# Designing a minibinder for a sigma 54 modulation protein

How can a helical binder cover an oily patch while also satisfying the charges around it? Burying nonpolar groups is generally favorable, but burying a charge without a partner is costly. That is the problem posed by this site on the sigma 54 modulation protein / S30EA ribosomal protein from Pirellulaceae.

Target sequence: MMLSTHFGNLEASPSVRSDVEDLLLAAVDRFRSRVRTVKVSVRDVNGPRGGIDKKCRCVVHLKKMAPIVIEDADQNYRNLFNRVAERVSYTLSQKVDRVQKKSRSKKSKGKSSELANRSPA

Starting binder, 81 residues: NSREDIRILKSLLREAQRLLREAKKQGNKDLAKMLELIIFAIQNVIDVVKGGKISSKTTEKKIKRRRKEVRQLRREVEESQ

Structure prediction before any mutation:
Amino acid sequence: MMLSTHFGNLEASPSVRSDVEDLLLAAVDRFRSRVRTVKVSVRDVNGPRGGIDKKCRCVVHLKKMAPIVIEDADQNYRNLFNRVAERVSYTLSQKVDRVQKKSRSKKSKGKSSELANRSPA
Amino acid sequence: NSREDIRILKSLLREAQRLLREAKKQGNKDLAKMLELIIFAIQNVIDVVKGGKISSKTTEKKIKRRRKEVRQLRREVEESQ
């Protein structure tokens, strides 16, 4: 698994880069065997909106699954990075759950339990 | 000692926030952007220490680095008077 960060129009210290990287590594760690790359792009936008002037885009390339793209904005870096990490972790867990459910459903169909697969949700 | 580490980090956080206000008053946008990022870095160390998954030695190294970075940024704010 490879991780990279890019700070566009910002000067980020090694401390900042390391902390952002550690947040995103933790967000995907449970499923790291399925992750090829994590690419994080951070920039400060001179927005006319007054408060929401920080953007983050995170792209997670996965093995045998479509990539995850999370893009978010906030006026606060702590909120921004934590929310991106949470959204990455949640989306990744849902993708893995769908693969695991398909695998269990195929086993269950071999036992003639097809009617149990109704979905009111 | 994790309580002491958090106390030190909160003191650094207050200083960084003071410097951010001063940089904004000066109109120094680049310095303000650097201060917002270091404020995140200090807050993140506090969060990690509170989460209990970090060694005392690693915490001390992070505090030392953050203190050095805040000290450098303070000099830059003062030089921009």
């Amino acid at each position: 698994m490879m991780l990279s960060t890019h700070f566009g129009n910002l000067e980020a210290s090694p401390s900042v880069r390391s902390d952002v990287e550690d947040l995103l590594l933790a967000a995907v760690d449970r499923f790291r065997s399925r992750v090829r790359t994590v690419k994080v792009s951070v920039r400060d936008v001179n927005g006319p909106r007054g408060g929401i002037d920080k953007k983050c885009r995170c792209v997670v390339h996965l093995k045998k699954m479509a990539p995850i793209v999370i893009e978010d904005a906030d006026q606060n870096y702590r909120n921004l990075f934590n929310r991106v990490a949470e959204r990455v972790s949640y989306t990744l867990s849902q993708k893995v759950d769908r693969v695991q459910k398909k695998s269990r459903s195929k086993k269950s169909k071999g036992k003639s339990s097809e009617l149990a697969n109704r979905s009111p949700a | 000692n994790s309580r002491e580490d958090i106390r030190i980090l909160k003191s650094l956080l207050r200083e960084a926030q003071r410097l951010l206000r001063e940089a904004k008053k000066q109109g120094n946008k680049d310095l303000a952007k650097m201060l917002e990022l270091i404020i995140f870095a200090i807050q993140n160390v506090i969060d990690v220490v509170k989460g209990g998954k970090i060694s005392s030695k690693t915490t001390e190294k992070k505090i030392k680095r953050r203190r050095k970075e805040v000290r450098q940024l303070r000099r830059e704010v003062e030089e921009s008077q």

All structures and binding effects described here are computed, and none is measured.

The target's nonpolar patch includes L10, A12, V16, V20, L23, Y77 and F81, with charged D19, D44, K54 and R78 nearby. The binder's helix 2 lies across it, while helix 3 meets target S13, S15 and D19. Each variant is built on, and compared with, the best design so far, called the template.

## M34->A

Binder M34, in helix 2, only grazes target E11. Predicted engagement of the target strengthens with M34->A, and this variant becomes the template. Alanine also just grazes E11, but binder A41 now rests against target S15 and V16, and binder N44 hydrogen-bonds to target D19. The smaller side chain may let the helix settle closer.

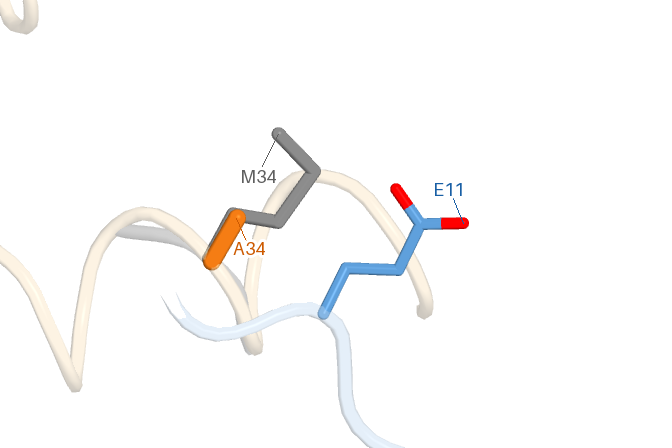
M34->A beside target E11, with the old side chain gray, the new one orange and target residues blue. These views use one predicted model apiece and draw its polar contacts as dashes; the discussion ignores those that don't recur across predictions.

## E36->D

Binder E36, in helix 2, forms a salt bridge with target K54 and lies against Y77, close to the like charge of target D44. In E36->D versus the template, predicted binding heavily favors the template. Aspartate keeps the K54 and Y77 contacts, so these do not explain the loss. Its lower helix propensity may contribute.

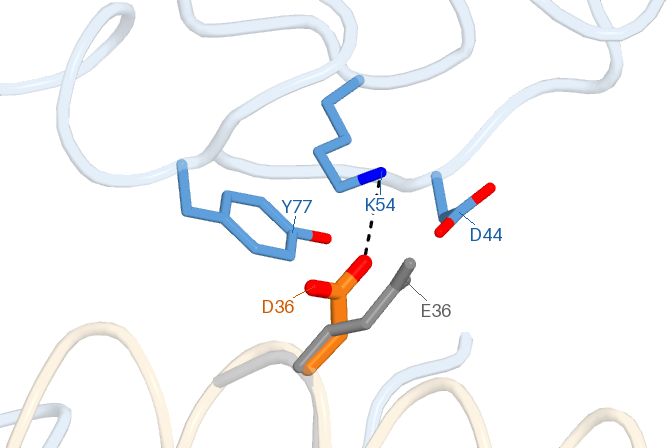
E36->D with target D44, K54 and Y77.

## K33->Q

Binder K33, in helix 2, rests against target L10 and D44. When K33->Q is modeled, the complex is destabilized. Glutamine keeps both contacts and adds a hydrogen bond to D44, while binder E69 stops packing against target S13. A positive charge may suit the acidic D44 better than a neutral amide does.

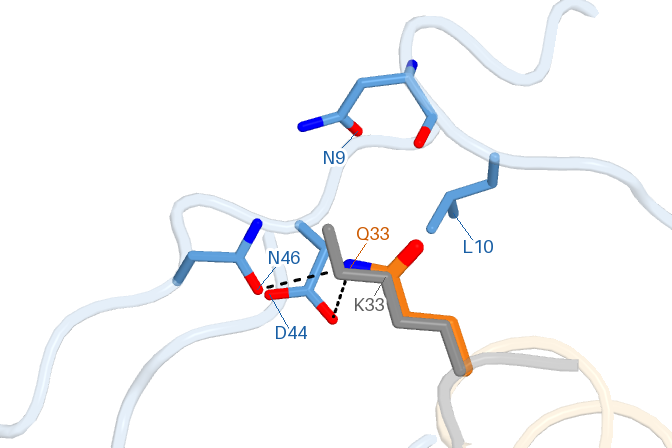
K33->Q with target N9, L10, D44 and N46.

## R65->Q

Binder R65, in helix 3, makes only glancing contact with target S15. Predicted engagement falls sharply with R65->Q. Glutamine touches S15 just as lightly, but packing is lost between binder A41 and target V16, and between binder E69 and target S13. The effect may be indirect, through the seating of the helices.

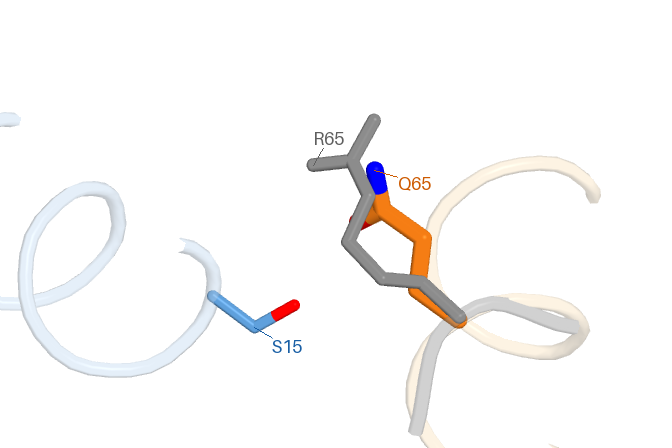
R65->Q beside target S15.

## Q43->R and V45->I

In helix 2, binder Q43 leans on target R78, and binder V45 skims target D19. Against this variant, the template holds a large advantage in predicted binding. The variant has no reliably modeled placement on the target. Arginine facing R78 could be repelled, but the two changes cannot be judged separately.

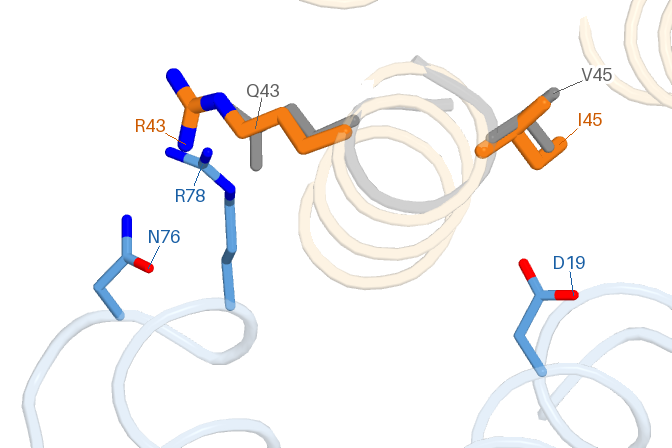
Q43->R and V45->I, laid onto the template's pose, with target D19, N76 and R78.

## L37->M

Binder L37, in helix 2, sits against target A12, V16 and Y77. Modeling L37->M greatly destabilizes the complex. Methionine trades A12 for target F7, and binder R65 moves against target S15. However, binder A41 leaves target V16, binder N44 loses its hydrogen bond to target D19, and binder E69 packs no longer on target S13. Branched leucine probably seats the helix better.

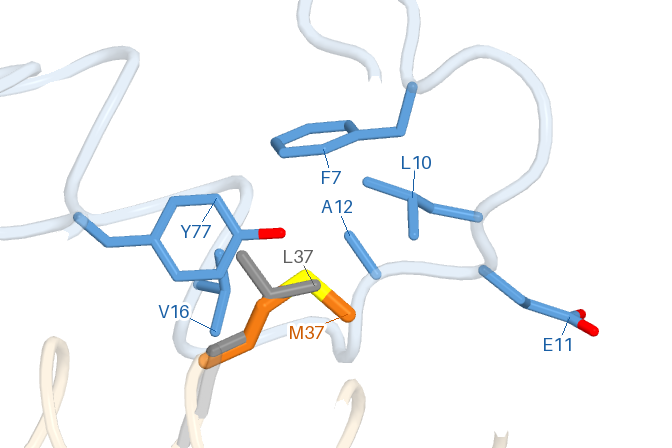
L37->M with target F7, L10, E11, A12, V16 and Y77.

## D47->A

Binder D47, in helix 2, forms a salt bridge with target R78. Predicted engagement drops steeply with D47->A. Alanine makes no lasting contact with the target, so the lost charge pair is the likely cause.

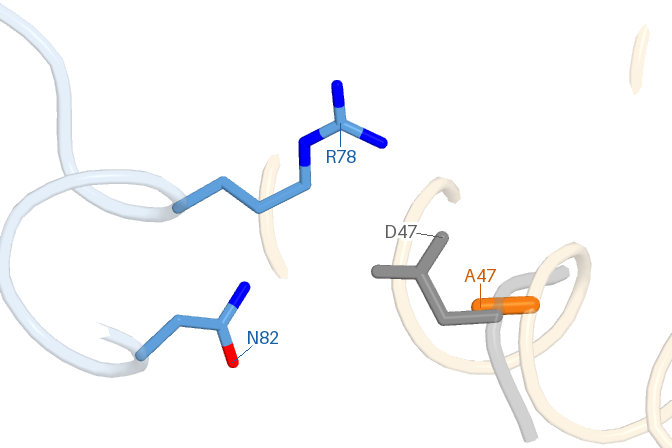
D47->A with target R78 and N82.

## R66->M and E76->K

In helix 3, binder R66 packs against and hydrogen-bonds to target S15, and pairs with target D19. Binder E76 has no persistent target contact. Here predicted binding favors the variant, which becomes the template with both changes. M66 keeps only the packing against S15, while K76 forms a salt bridge with target E11. That pair may help, and binder K62 still offers D19 a positive partner, but neither change is tested alone.

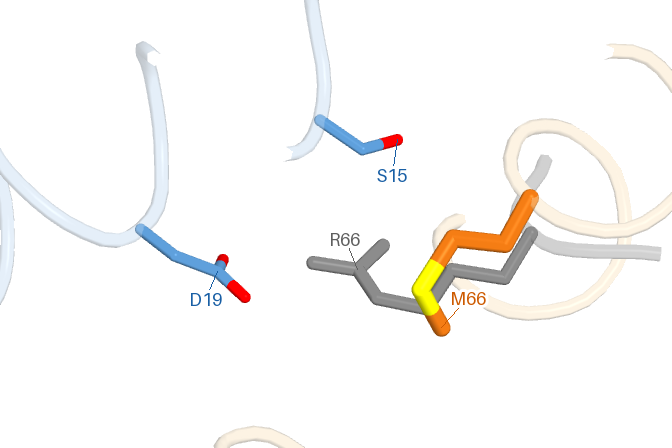
R66->M with target S15 and D19.

## I38->V and N44->L

In helix 2, binder I38 brushes target S13, S15 and V16, while binder N44 packs against and hydrogen-bonds to target D19. With I38->V and N44->L, the modeled complex is much less stable. The binder shifts, bringing V38 against target V16 and L44 against target L23. Other contacts form, but binder L37 leaves V16, and binder F40 leaves D19 and L23. Leucine cannot hydrogen-bond to D19, which may matter, although either change could drive the shift.

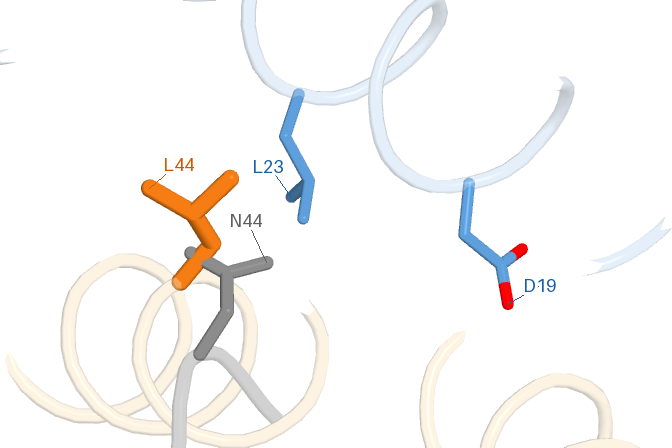
N44->L with target D19 and L23.

## D47->E and K62->V

Binder D47 pairs with target R78, and binder K62, in helix 3, pairs with target D19 and D22. Predicted engagement weakens greatly in this variant. The binder adopts a different pose, in which E47 has no stable contact and V62 merely rests against D22. Losing salt bridges at both positions plausibly explains the result, though their shares are unknown.

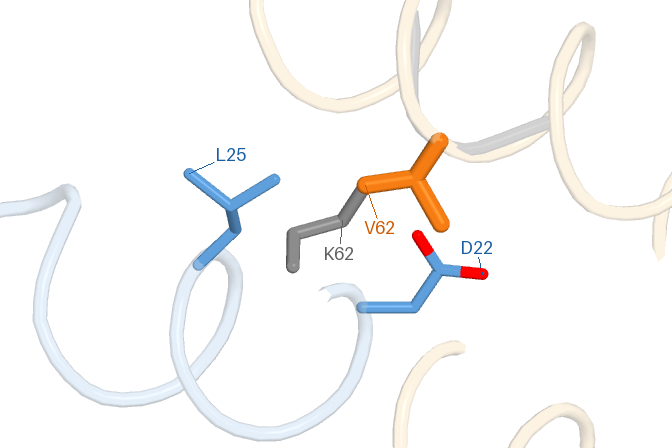
K62->V with target D22 and L25, the old binder laid onto the new pose.

## F40->M

Binder F40, in helix 2, spans target D19, V20, L23, Y77, R78 and F81. Comparing F40->M with the template, the predicted advantage lies with the template. Methionine retains only Y77, R78 and F81, and binder K62 loses its bridge to D19. Gains elsewhere, including a bridge from binder K33 to target D44, apparently cannot replace the broad ring.

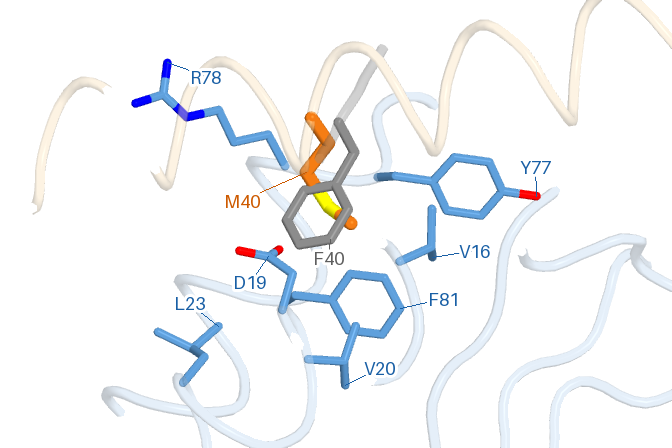
F40->M with target V16, D19, V20, L23, Y77, R78 and F81.

## E36->A and R65->E

Binder E36 pairs with target K54, touches Y77 and lies near D44. In the current template, binder R65 rests on target P14 and hydrogen-bonds to S15. When both changes are modeled, the complex is about as stable as before, and the template stays. A36 keeps only Y77, and E65 scarcely reaches S15.

Relief of repulsion from D44 may offset the lost bridge, or the two changes may compensate for each other. Evidently neither original residue is indispensable here, despite the earlier losses with E36->D and R65->Q.

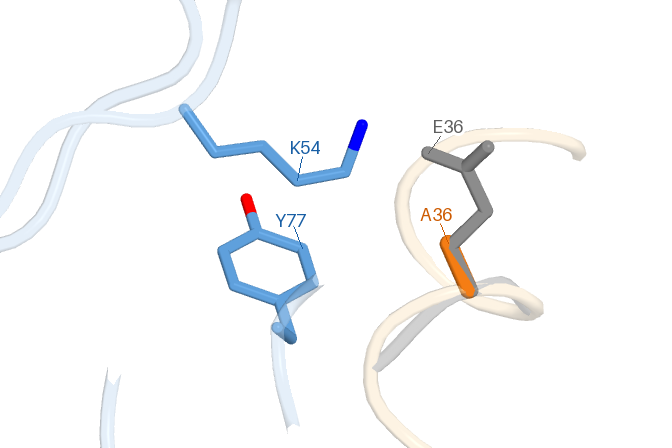
E36->A with target K54 and Y77.

## E36->D and E69->Q

Binder E36 again starts beside target K54, Y77 and D44. Binder E69, in helix 3, packs against and hydrogen-bonds to target S13 and S15, including the S15 backbone. Predicted engagement declines drastically, and no dependable pose emerges. Glutamine may accept those hydrogen bonds less well, but E36->D was already very costly alone, so the effect of E69->Q is unresolved.

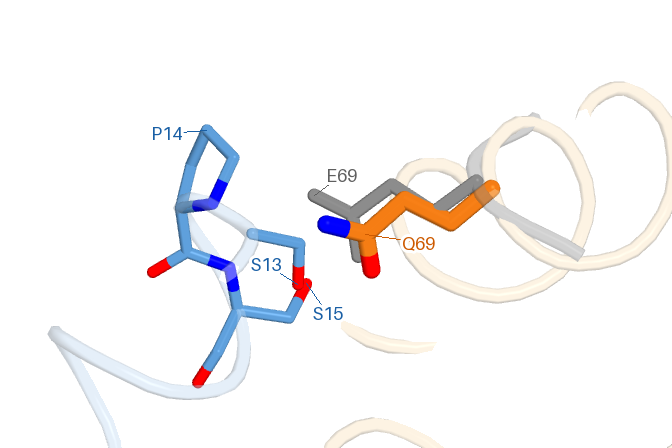
E69->Q, laid onto the template's pose, with target S13, P14 and S15.

## F40->V

Binder F40 reaches from target D19, V20 and L23 across to Y77, R78 and F81. In F40->V versus the template, the template leads by a wide margin in predicted binding. Like methionine, valine loses D19, V20 and L23. Binder L37 gains target F81 but gives up A12, and binder K62 separates from D19. Valine is smaller still and less suited to helices, which may explain the larger loss.

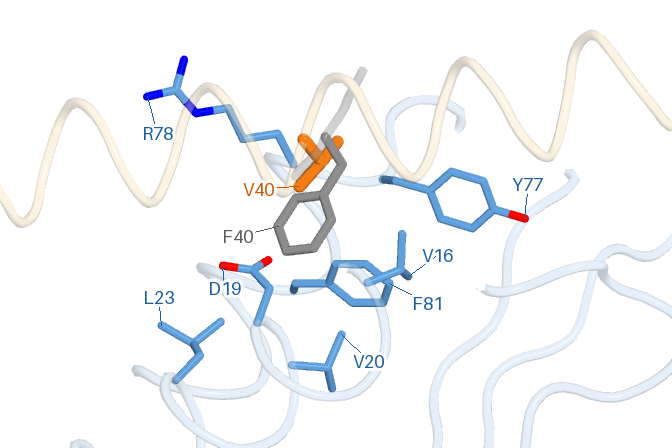
F40->V with target V16, D19, V20, L23, Y77, R78 and F81.

## D47->Q

Binder D47 supplies a countercharge to target R78. When D47->Q is modeled, the complex loses stability. Glutamine makes only faint contact with R78, although binder K33 gains a bridge to target D44. As with alanine, the missing charge pair is the likely cost.

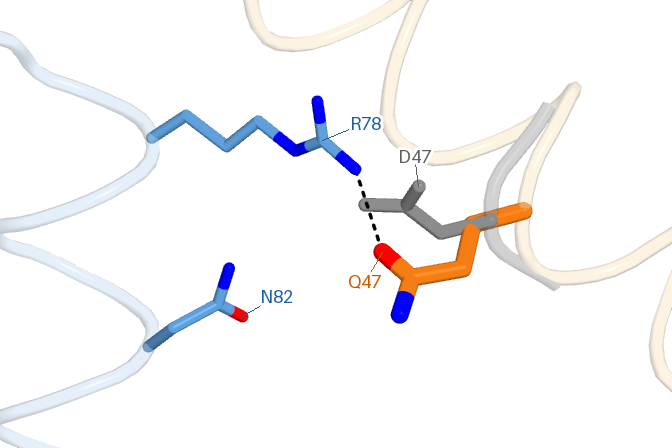
D47->Q with target R78 and N82.

## I38->L and F40->R

Binder I38 lightly touches target S13, S15 and V16, while binder F40 covers the nonpolar patch beside target R78. Predicted engagement is severely reduced, and the variant cannot be placed with confidence. Arginine would bring a charge onto an oily surface next to another arginine, a plausible cause, although I38->L may contribute.

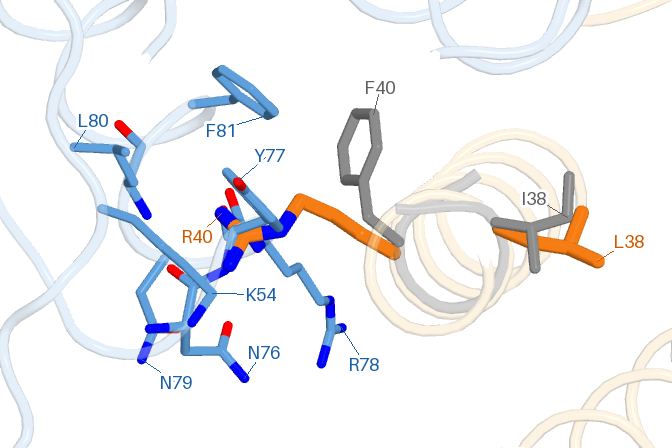
I38->L and F40->R, laid onto the template's pose, with target K54, Y77, R78, F81 and their neighbors.

## What this target wants from a binder

The best design carries M34->A, R66->M and E76->K. Its interface is modeled with confidence, and its predicted binding is far better than that of the starting binder.

Final sequence: NSREDIRILKSLLREAQRLLREAKKQGNKDLAKALELIIFAIQNVIDVVKGGKISSKTTEKKIKRMRKEVRQLRRKVEESQ

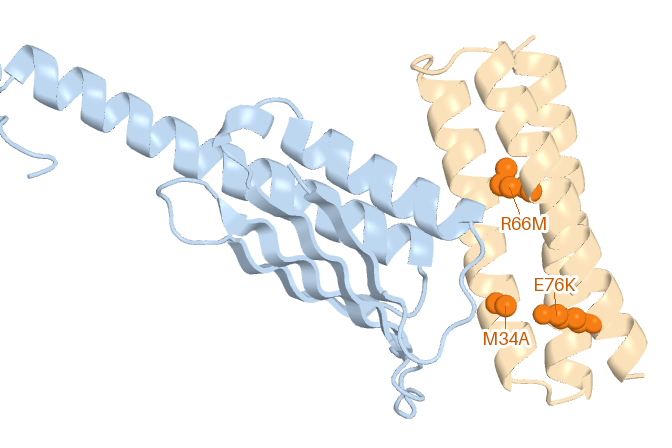
The final complex, with the target pale blue, the binder pale orange and side chains that differ from the start as orange spheres.

The predictions favor a nonpolar center on helix 2: a broad aromatic ring at binder position 40, covering target V20, L23, Y77 and F81, and leucine at 37, against target A12, V16 and Y77. Nearby, they prefer small alanine to methionine at binder position 34.

Around that center, they favor complementary charges, most clearly binder D47 facing target R78, and also binder K33 near target D44. The best design also pairs binder K62 with target D19 and D22, and binder K76 with target E11. Its hydrogen bonds link binder N44 to target D19, and binder E69 to target S13 and S15. These latter positions were changed only in combination, so their individual value is less certain.

The predictions argue against shrinking binder F40, neutralizing D47 or K33, and introducing L37->M, E36->D or R65->Q. More tentatively, they discourage placing arginine opposite target R78.